Substitutions in a minibinder against a rhamnogalacturonan lyase domain-containing protein

The target is a rhamnogalacturonan lyase domain-containing protein from Verrucomicrobiota, possibly a single domain of it.

Target sequence: MSTKPQVLAWITCDSVYVDPATGKHTLLGIFSSLRAKEFPVVHPRMVWFLSFSDLTTGKHQLKMTIGLPMAEEEPRTIINREFESPGPQHRINLINDIHRLKFEEPGNYSILIEIDDQVVLASTFPIIAVNMPS

Starting binder sequence: RRRRLELELEARDEDDAEAAVEAALARFESSGLRLKVAWRRRREGGGIWFLFVVQDRDGELYVYKFRVKR

Predicted starting complex, target first:
């Protein structure tokens, strides 16, 4: 009987430091939204840290898509990669480095995460327009 | 073969595509399903389809794909 993959974490941050002695990860500059004064905006670099469990042994496909509800602009797949699972008892952490992420307009963007074409998470990520203080 | 979290719907009449989308959204609301994703998507070879992801009270996600052209 196959198990449904579980999302243990999804965290956005500026970067990840990997300790060369231990291999441990340090997530630097965790944030929950992006803020911009003008649009379109290009965010030069970020990391989308993802953690999963309950994955069967072998190869899996991760896909993450972002877009505004019912917009004429197509939603965009921003992560599309293979990864390996040593078995369902293991937790798998994936560091996804994203460059030059463009947003045409502010809004509460929808996020869809799929593993092997199965939806495992549907959530939101806010892109917030901010006014300059005068 | 049936997938627990994914169902596909097709519009028979292109002129009724907007009404069919409205009816689907109304059914989600009346069934107590929370709309999480509502996207317009473009098919290879043209045409438009809609992706809806909804969530029930238990947190289960359901995927509906609605094609508006043949």
């Amino acid at each position: 009987m196959s198990t449904k993959p579980q999302v243990l974490a999804w965290i956005t941050c500026d970067s990840v430091y990997v300790d060369p002695a231990t291999g441990k990860h340090t997530l630097l500059g965790i944030f929950s939204s992006l803020r911009a004064k003008e649009f379109p905006v290009v965010h030069p670099r970020m990391v989308w840290f993802l953690s999963f469990s309950d994955l069967t042994t072998g190869k899996h496909q991760l896909k993450m898509t972002i877009g505004l509800p019912m917009a004429e602009e197509e939603p965009r797949t921003i992560i599309n990669r293979e990864f390996e699972s040593p078995g369902p008892q293991h937790r798998i952490n994936l560091i996804n480095d994203i460059h030059r992420l463009k947003f045409e307009e502010p809004g509460n963007y929808s996020i869809l995460i799929e593993i092997d074409d199965q939806v495992v998470l549907a959530s939101t990520f806010p892109i917030i327009a901010v006014n300059m203080p005068s | 073969r049936r997938r627990r979290l994914e169902l596909e719907l097709e519009a028979r009449d292109e002129d009724d595509a907007e009404a069919a989308v409205e009816a689907a959204l109304a059914r989600f609301e009346s069934s107590g399903l929370r709309l999480k994703v509502a996207w317009r998507r473009r098919r290879e070879g043209g045409g438009i389809w809609f992706l809806f992801v909804v969530q029930d009270r238990d947190g289960e996600l359901y995927v509906y794909k609605f094609r508006v052209k043949r």

Every structure and binding effect described here is a computational prediction, and none has been measured.

Design 1 makes three substitutions in the starting binder, our initial baseline: p.Trp39Glu and p.Arg41Leu in strand 2, and p.Leu61Lys in strand 4. Predicted affinity falls sharply, and the binder cannot be placed reliably. In the baseline, Trp39 lies across target Thr65, Ile66, Gly67, Pro75, Ser110 and Leu112 and hydrogen bonds to the backbone of that glycine. Arg41 rests on target Pro75, and Leu61 on target Leu121. Replacing two hydrophobic contact residues with charged ones is probably costly, since charges resist burial, but no single substitution can be blamed.

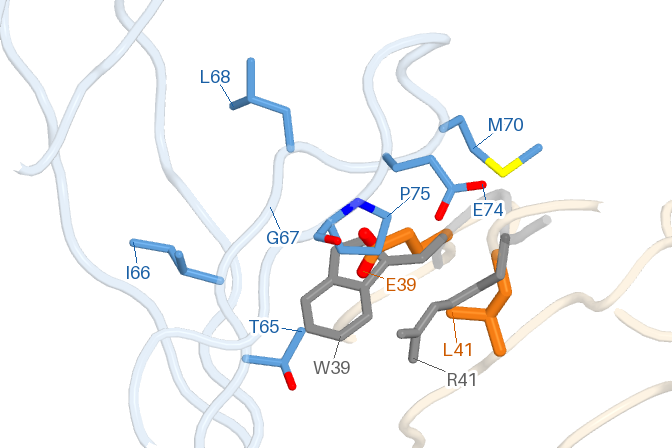
The p.Trp39Glu and p.Arg41Leu substitutions laid onto the earlier pose near target Thr65, Gly67 and Pro75, with old side chains gray, new ones orange and target residues blue. The close-ups each come from a single predicted structure, whose polar contacts are dashed; a bond that most other predictions lack is treated as absent in the text.

Design 2 tries p.Ala38Leu in strand 2. The modelled complex seems just as tightly bound as the baseline. Like alanine, leucine sits against target Met70 and shares a backbone-to-backbone hydrogen bond with it, so the extra bulk finds no new partner. Binder Val37 gains contact with target Ser110, while binder Lys36 loses its backbone hydrogen bond to that serine. The substitution is not kept.

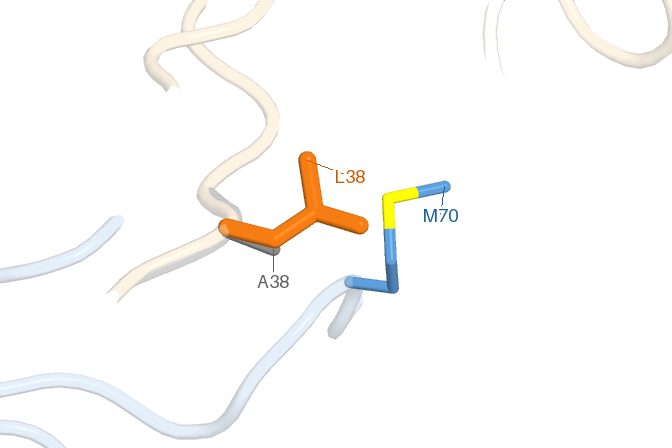
The p.Ala38Leu substitution beside target Met70.

Design 3 combines p.Leu5Ile in strand 1 with p.Lys36Asp and p.Ala38Ile in strand 2. This binder is predicted to be far looser than the baseline, and no dependable pose emerges. Originally, Leu5 only grazes target Gln118, Lys36 meets target Ser110 and Ala122, and Ala38 pairs with target Met70. Aspartate reverses the charge and is a poor strand former, while isoleucine adds bulk next to the backbone. Either could unsettle strand 2.

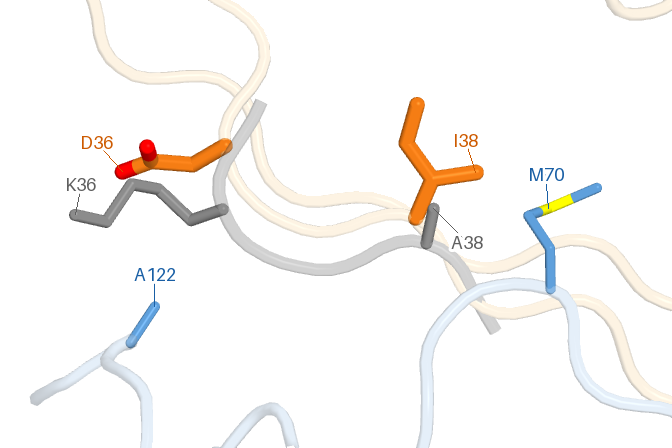
The p.Ala38Ile and p.Lys36Asp substitutions with target Met70 and Ala122.

Design 4 carries p.Glu6Lys in strand 1, p.Arg40Ala in strand 2 and p.Phe50Met in strand 3. If these are applied, binding is expected to go down. Position 6 has no stable target contact either way. Ala40 settles on target Met70, whereas arginine only brushes the neighboring loop residues, and Met50 keeps phenylalanine's contact with that same methionine. Binder Lys36 again loses its bond to target Ser110, which design 2 tolerates. The contacts give no clear explanation, though a flexible methionine may replace a flat ring poorly.

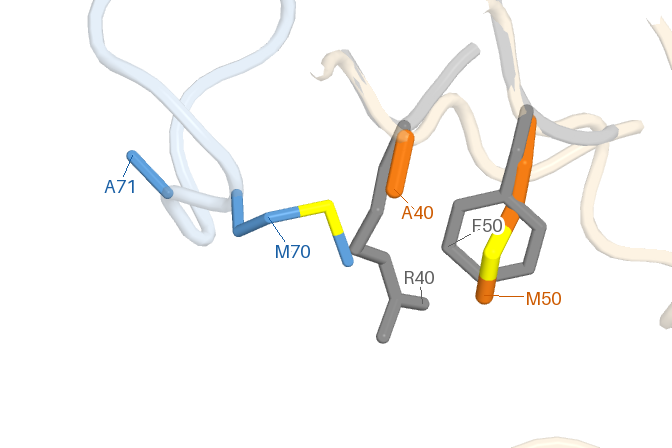
The p.Arg40Ala and p.Phe50Met substitutions near target Met70 and Ala71.

Design 5 makes p.Leu5Phe in strand 1. The variant's predicted affinity for the target increases. Leucine's faint contact with target Gln118 disappears, and phenylalanine makes no lasting contact of its own. Next door, however, binder Arg4 gains a hydrogen bond to the backbone of target Asp117. The benefit therefore looks indirect, perhaps through a change in how strand 1 sits. This design becomes the baseline, and Phe5 is carried forward.

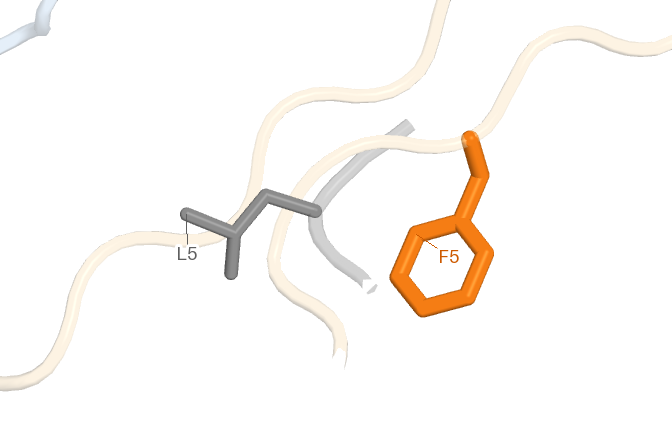
The p.Leu5Phe substitution, with the old binder laid onto the new pose and no target residue close enough to draw.

Design 6 alters strand 2 with p.Ala38Tyr, p.Arg40Ala and p.Arg41Val. The computed complex seems much more loosely bound. Tyr38 gives up the backbone pairing with target Met70 and meets target Pro69 and Ser110 instead. Position 40 leaves target Glu72 to pair with the backbone of target Pro69, and Val41 cannot make the salt bridge to target Glu74 that Arg41 has in this baseline. Binder Val37 also loses target Leu112, Trp39 loses target Ile66, and Arg4 loses target Asp117. Together, these changes suggest that the strand has slipped into a poorer alignment.

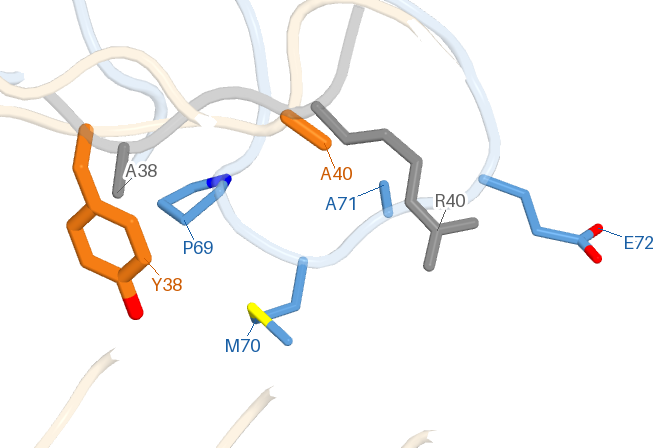
The p.Ala38Tyr and p.Arg40Ala substitutions along target Pro69 to Glu72.

Design 7 applies p.Ala38Leu again, now alongside Phe5. The prediction is a looser binder than the baseline. Leu38 retains both the hydrogen bond and the packing with target Met70, but binder Val37 comes away from target Leu112. The same substitution is neutral in design 2, so the cost of bulk here seems to depend on the background, possibly on whether the neighboring valine stays seated.

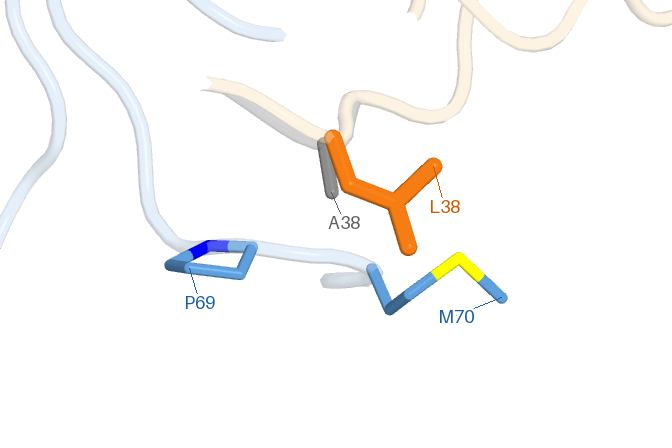
The p.Ala38Leu substitution beside target Pro69 and Met70.

Design 8 brings together p.Ala38Tyr, p.Leu51Phe in strand 3 and p.Glu60Thr in strand 4. With these applied, modelled binding goes down. Tyr38 keeps the pairing with target Met70 this time, and Phe51 turns a marginal touch on target Leu112 into proper packing. However, Thr60 loses glutamate's salt bridge to target Lys4, binder Arg41 loses its bridge to target Glu74, and binder Val37 again leaves target Leu112. The added packing apparently cannot make up for these losses.

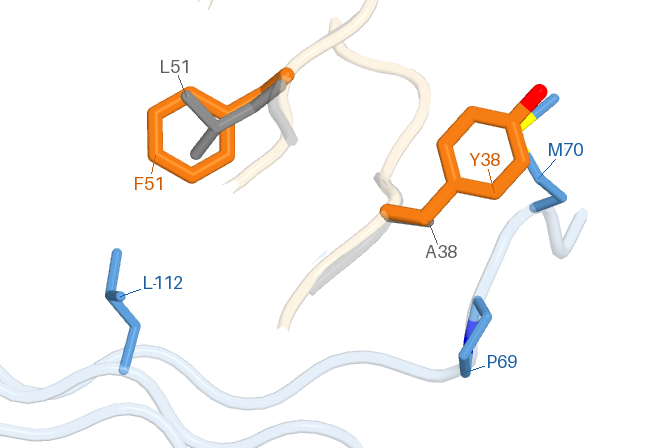
The p.Ala38Tyr and p.Leu51Phe substitutions with target Pro69, Met70 and Leu112.

Design 9 makes p.Arg4Lys, p.Lys36Tyr and p.Val53Met, in strands 1, 2 and 3 respectively. Computed affinity drops steeply, with no trustworthy pose to inspect. In the baseline, Arg4 bonds to target Asp117, Lys36 leans on target Ala122, and Val53 skims target Leu112, Val119 and Ala122. Two bulkier residues might crowd that surface, and lysine may not reproduce arginine's hydrogen bond, but their effects cannot be separated.

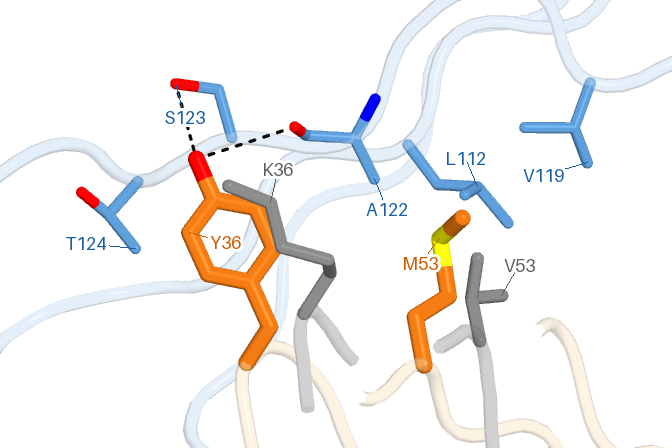
The p.Lys36Tyr and p.Val53Met substitutions near target Leu112, Val119 and Ala122.

Design 10 combines p.Glu18Arg in helix 1, p.Ile48Arg in strand 3 and p.Leu61Phe in strand 4. The predicted complex seems about as tightly bound as before. Neither arginine holds on to the target. Phe61 spreads over target Val119, Leu121 and Ala122, where leucine reaches only target Leu121. Among other changes, binder Arg4 gains a salt bridge to target Glu114 and Val53 settles on target Leu112, while Val63 loses target Val119. The ring appears to fit this hydrophobic patch, but the set brings no net gain and is not kept.

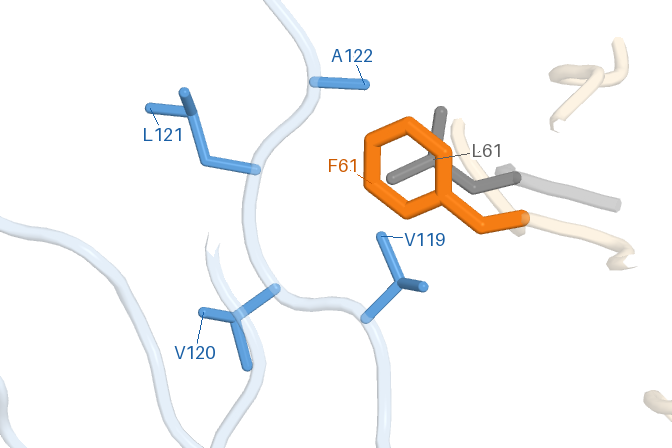
The p.Leu61Phe substitution beside target Val119 to Ala122.

Design 11 puts p.Val37Asn, p.Arg40Met and p.Arg41Lys into strand 2. The binder is predicted to be far looser than the baseline, and its placement is uncertain. The original residues sit on target Leu112, Glu72 and Pro75 respectively, and Arg41 also bridges to target Glu74. A polar asparagine is plausibly a poor partner for leucine, and methionine removes a positive charge beside an acidic loop.

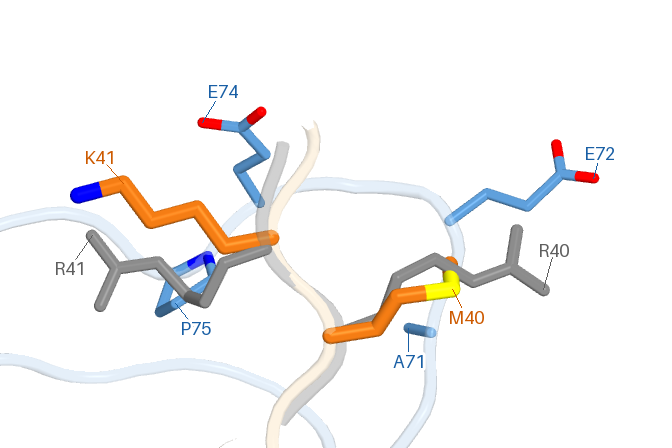
The p.Arg40Met and p.Arg41Lys substitutions near target Glu72, Glu74 and Pro75.

Design 12 tries p.Arg2Thr in the loop at the binder's N terminus. If it is applied alone, binding is expected to stay flat. Arginine has no steady partner, whereas threonine lies against target Val119 and hydrogen bonds to its backbone. As in design 10, binder Arg4 gains target Glu114, Val53 gains target Leu112, and Val63 loses target Val119. The new contacts may partly just replace an old one, and the baseline is unchanged.

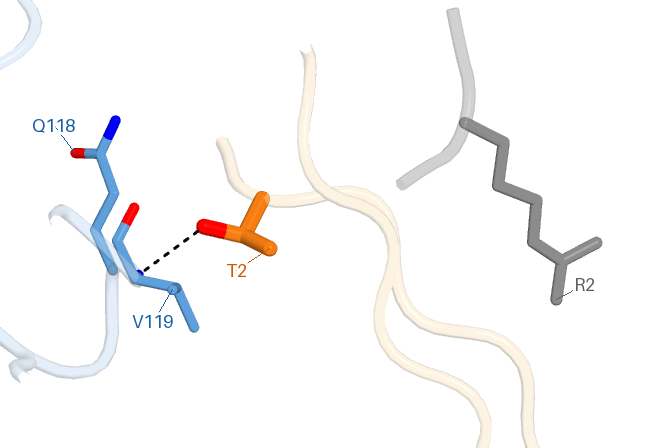
The p.Arg2Thr substitution by target Gln118 and Val119, with the old binder laid onto the new pose.

Design 13 makes p.Phe50His in strand 3. The variant's predicted affinity decreases. Phenylalanine rests against target Met70, which histidine hardly reaches. Binder Arg41 also loses its salt bridge to target Glu74, although Val53 gains target Leu112. Methionine packs well against nonpolar aromatic faces, so the smaller, more polar ring is probably an inferior partner. A preference for phenylalanine would also fit design 4.

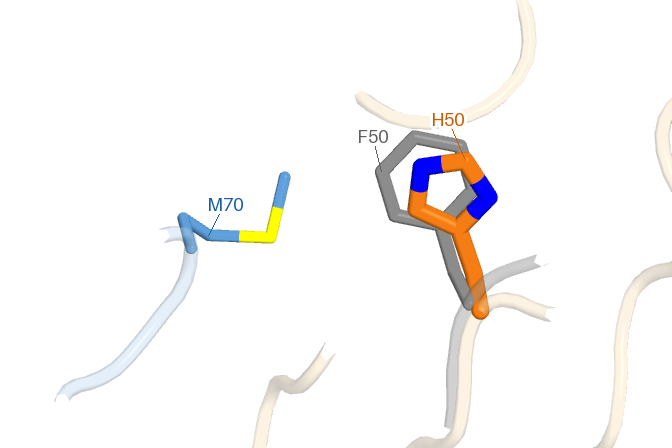
The p.Phe50His substitution beside target Met70.

Design 14 carries p.Arg4Lys, p.Arg42Leu in strand 2 and p.Val53Gln. The modelled complex seems far more loosely bound, and no convincing arrangement is found. Baseline Arg42 lies against target Glu74 and makes a backbone hydrogen bond to it. Leucine removes a charge suited to that acidic loop, while glutamine brings a polar group toward target Leu112 and Val119. Both are plausible mismatches, and lysine may also endanger position 4's bond to target Asp117.

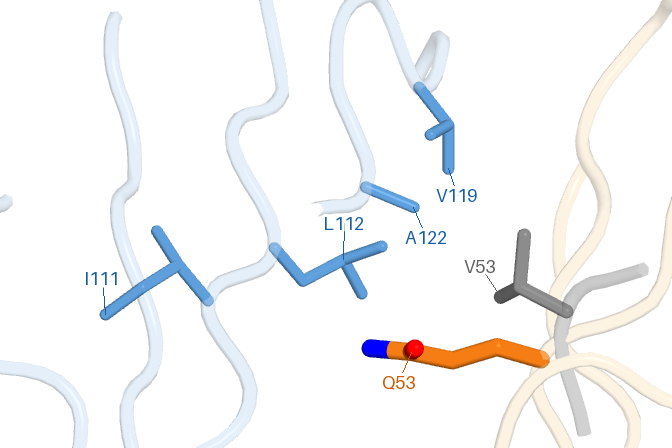
The p.Val53Gln substitution near target Leu112, Val119 and Ala122.

Design 15 pairs p.Glu18Met and p.Val21Ser in helix 1 with p.Arg40His. The prediction puts this binder below the baseline. Both helix positions only graze target Met70, before and after. His40 trades arginine's contact with target Glu72 for a hydrogen bond to the backbone of target Ala71. Losing positive charge there may hurt, or serine may weaken the helix, but the contacts do not settle it.

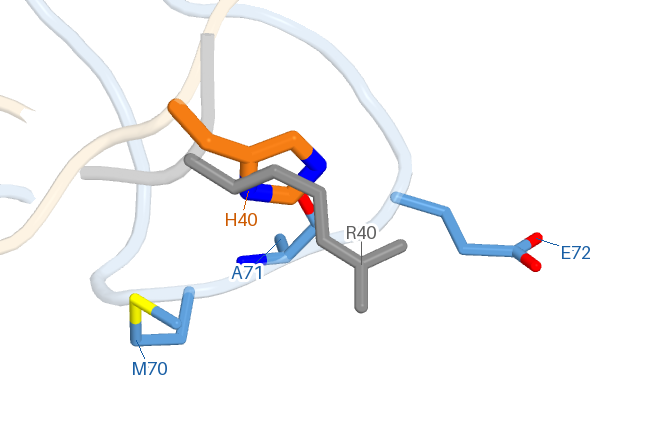
The p.Arg40His substitution with target Met70, Ala71 and Glu72.

Design 16 combines p.Lys36Asn with p.Phe52Met and p.Val53Phe in strand 3. Apply these and computed binding goes far down, leaving no reliable pose. Baseline Phe52 scarcely meets target Met70, while Lys36 and Val53 both lie near target Ala122. A ring at position 53 might be too large, and asparagine lacks lysine's long nonpolar stem. All three replacements of Val53 accompany large losses, but always alongside other substitutions.

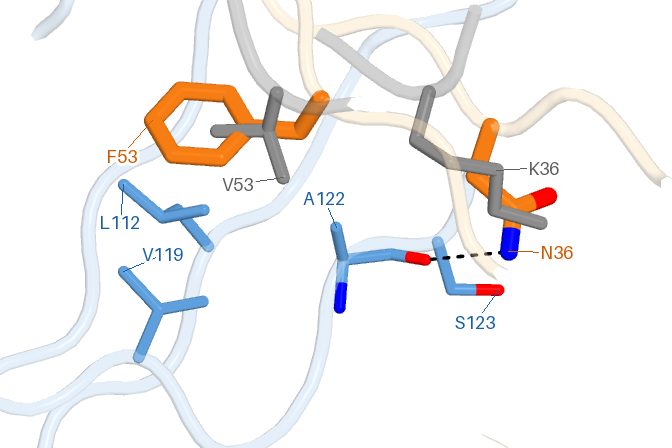
The p.Val53Phe and p.Lys36Asn substitutions near target Leu112, Val119 and Ala122.

Design 17 makes p.Val37Ile in strand 2. Predicted affinity is maintained. Isoleucine keeps valine's contact with target Leu112 and extends to target Ser110 and Ala122. It is still hydrophobic and beta-branched, which probably explains why the strand accepts it. The wider contact alone does not displace the baseline.

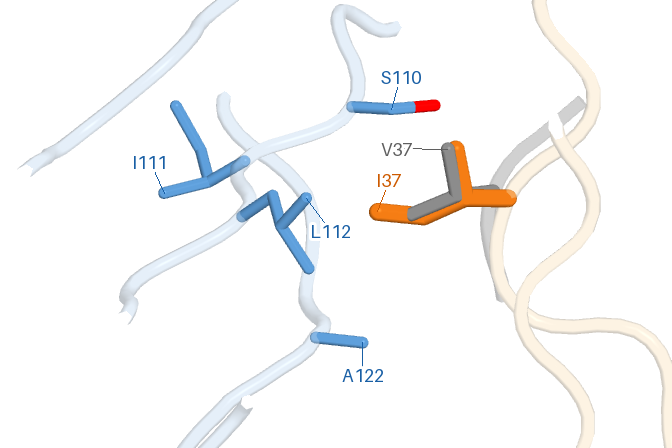
The p.Val37Ile substitution with target Ser110, Leu112 and Ala122.

Design 18 joins p.Arg2Thr, p.Val37Ile and p.Leu61Phe. The modelled complex seems more tightly bound, and all three are kept. Thr2 packs against target Val119 and bonds to its backbone, Ile37 adds target Ser110 and Ala122 to valine's contact, and Phe61 adds target Val119 and Ala122 to leucine's. Binder Arg4 gains target Glu114 and Val53 gains target Leu112, while Val63 releases target Val119. Each substitution appears earlier in a neutral design, so small benefits around one patch may be adding up, with none deserving sole credit.

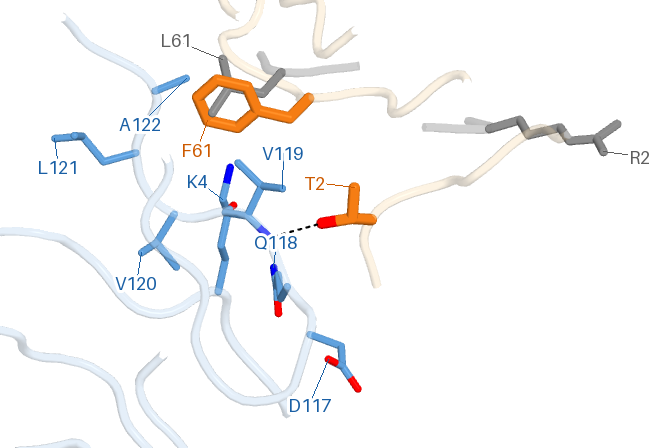
The p.Leu61Phe and p.Arg2Thr substitutions near target Lys4 and Asp117 to Ala122.

The best design overall is design 18, which carries p.Arg2Thr, p.Leu5Phe, p.Val37Ile and p.Leu61Phe. It is predicted to bind better than the starting binder, and its interface is modelled with confidence.

Final binder sequence: RTRRFELELEARDEDDAEAAVEAALARFESSGLRLKIAWRRRREGGGIWFLFVVQDRDGEFYVYKFRVKR

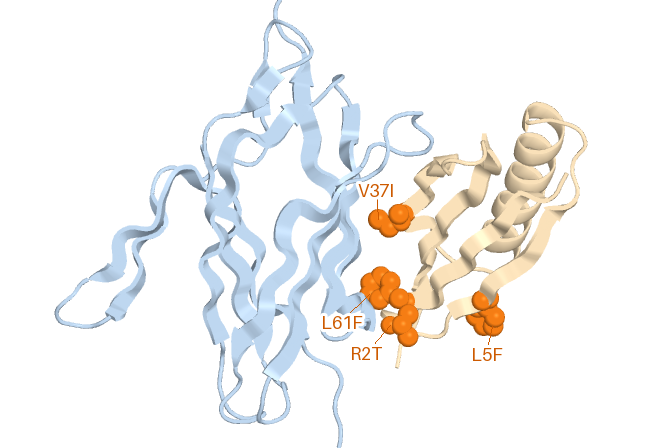
The whole final complex, with the target pale blue, the binder pale orange and side chains that differ from the start as orange spheres.

The predictions favor a binder whose strand 2 stays aligned with the target's Met70 loop. That means a small alanine at position 38, the broad ring of Trp39, and Phe50 against target Met70. Arginines at binder positions 40 to 42 complement the acidic loop, forming salt bridges with target Glu72 and Glu74 in the final model.

Over target Leu112, Val119, Leu121 and Ala122, the predictions favor hydrophobic coverage from binder Ile37, a compact Val53 and Phe61, with Lys36 alongside. Binder Thr2 and Arg4 add hydrogen bonds to the target backbone, and Phe5 seems to help indirectly.

They disfavor polar or charged replacements at binder positions 37, 39, 53 and 61, extra bulk at 38 or 53, histidine at 50, and removal of the strand 2 arginines. Only the cautions at positions 38 and 50 rest on single substitutions, and the first depends on the background. The rest are inferred from combinations.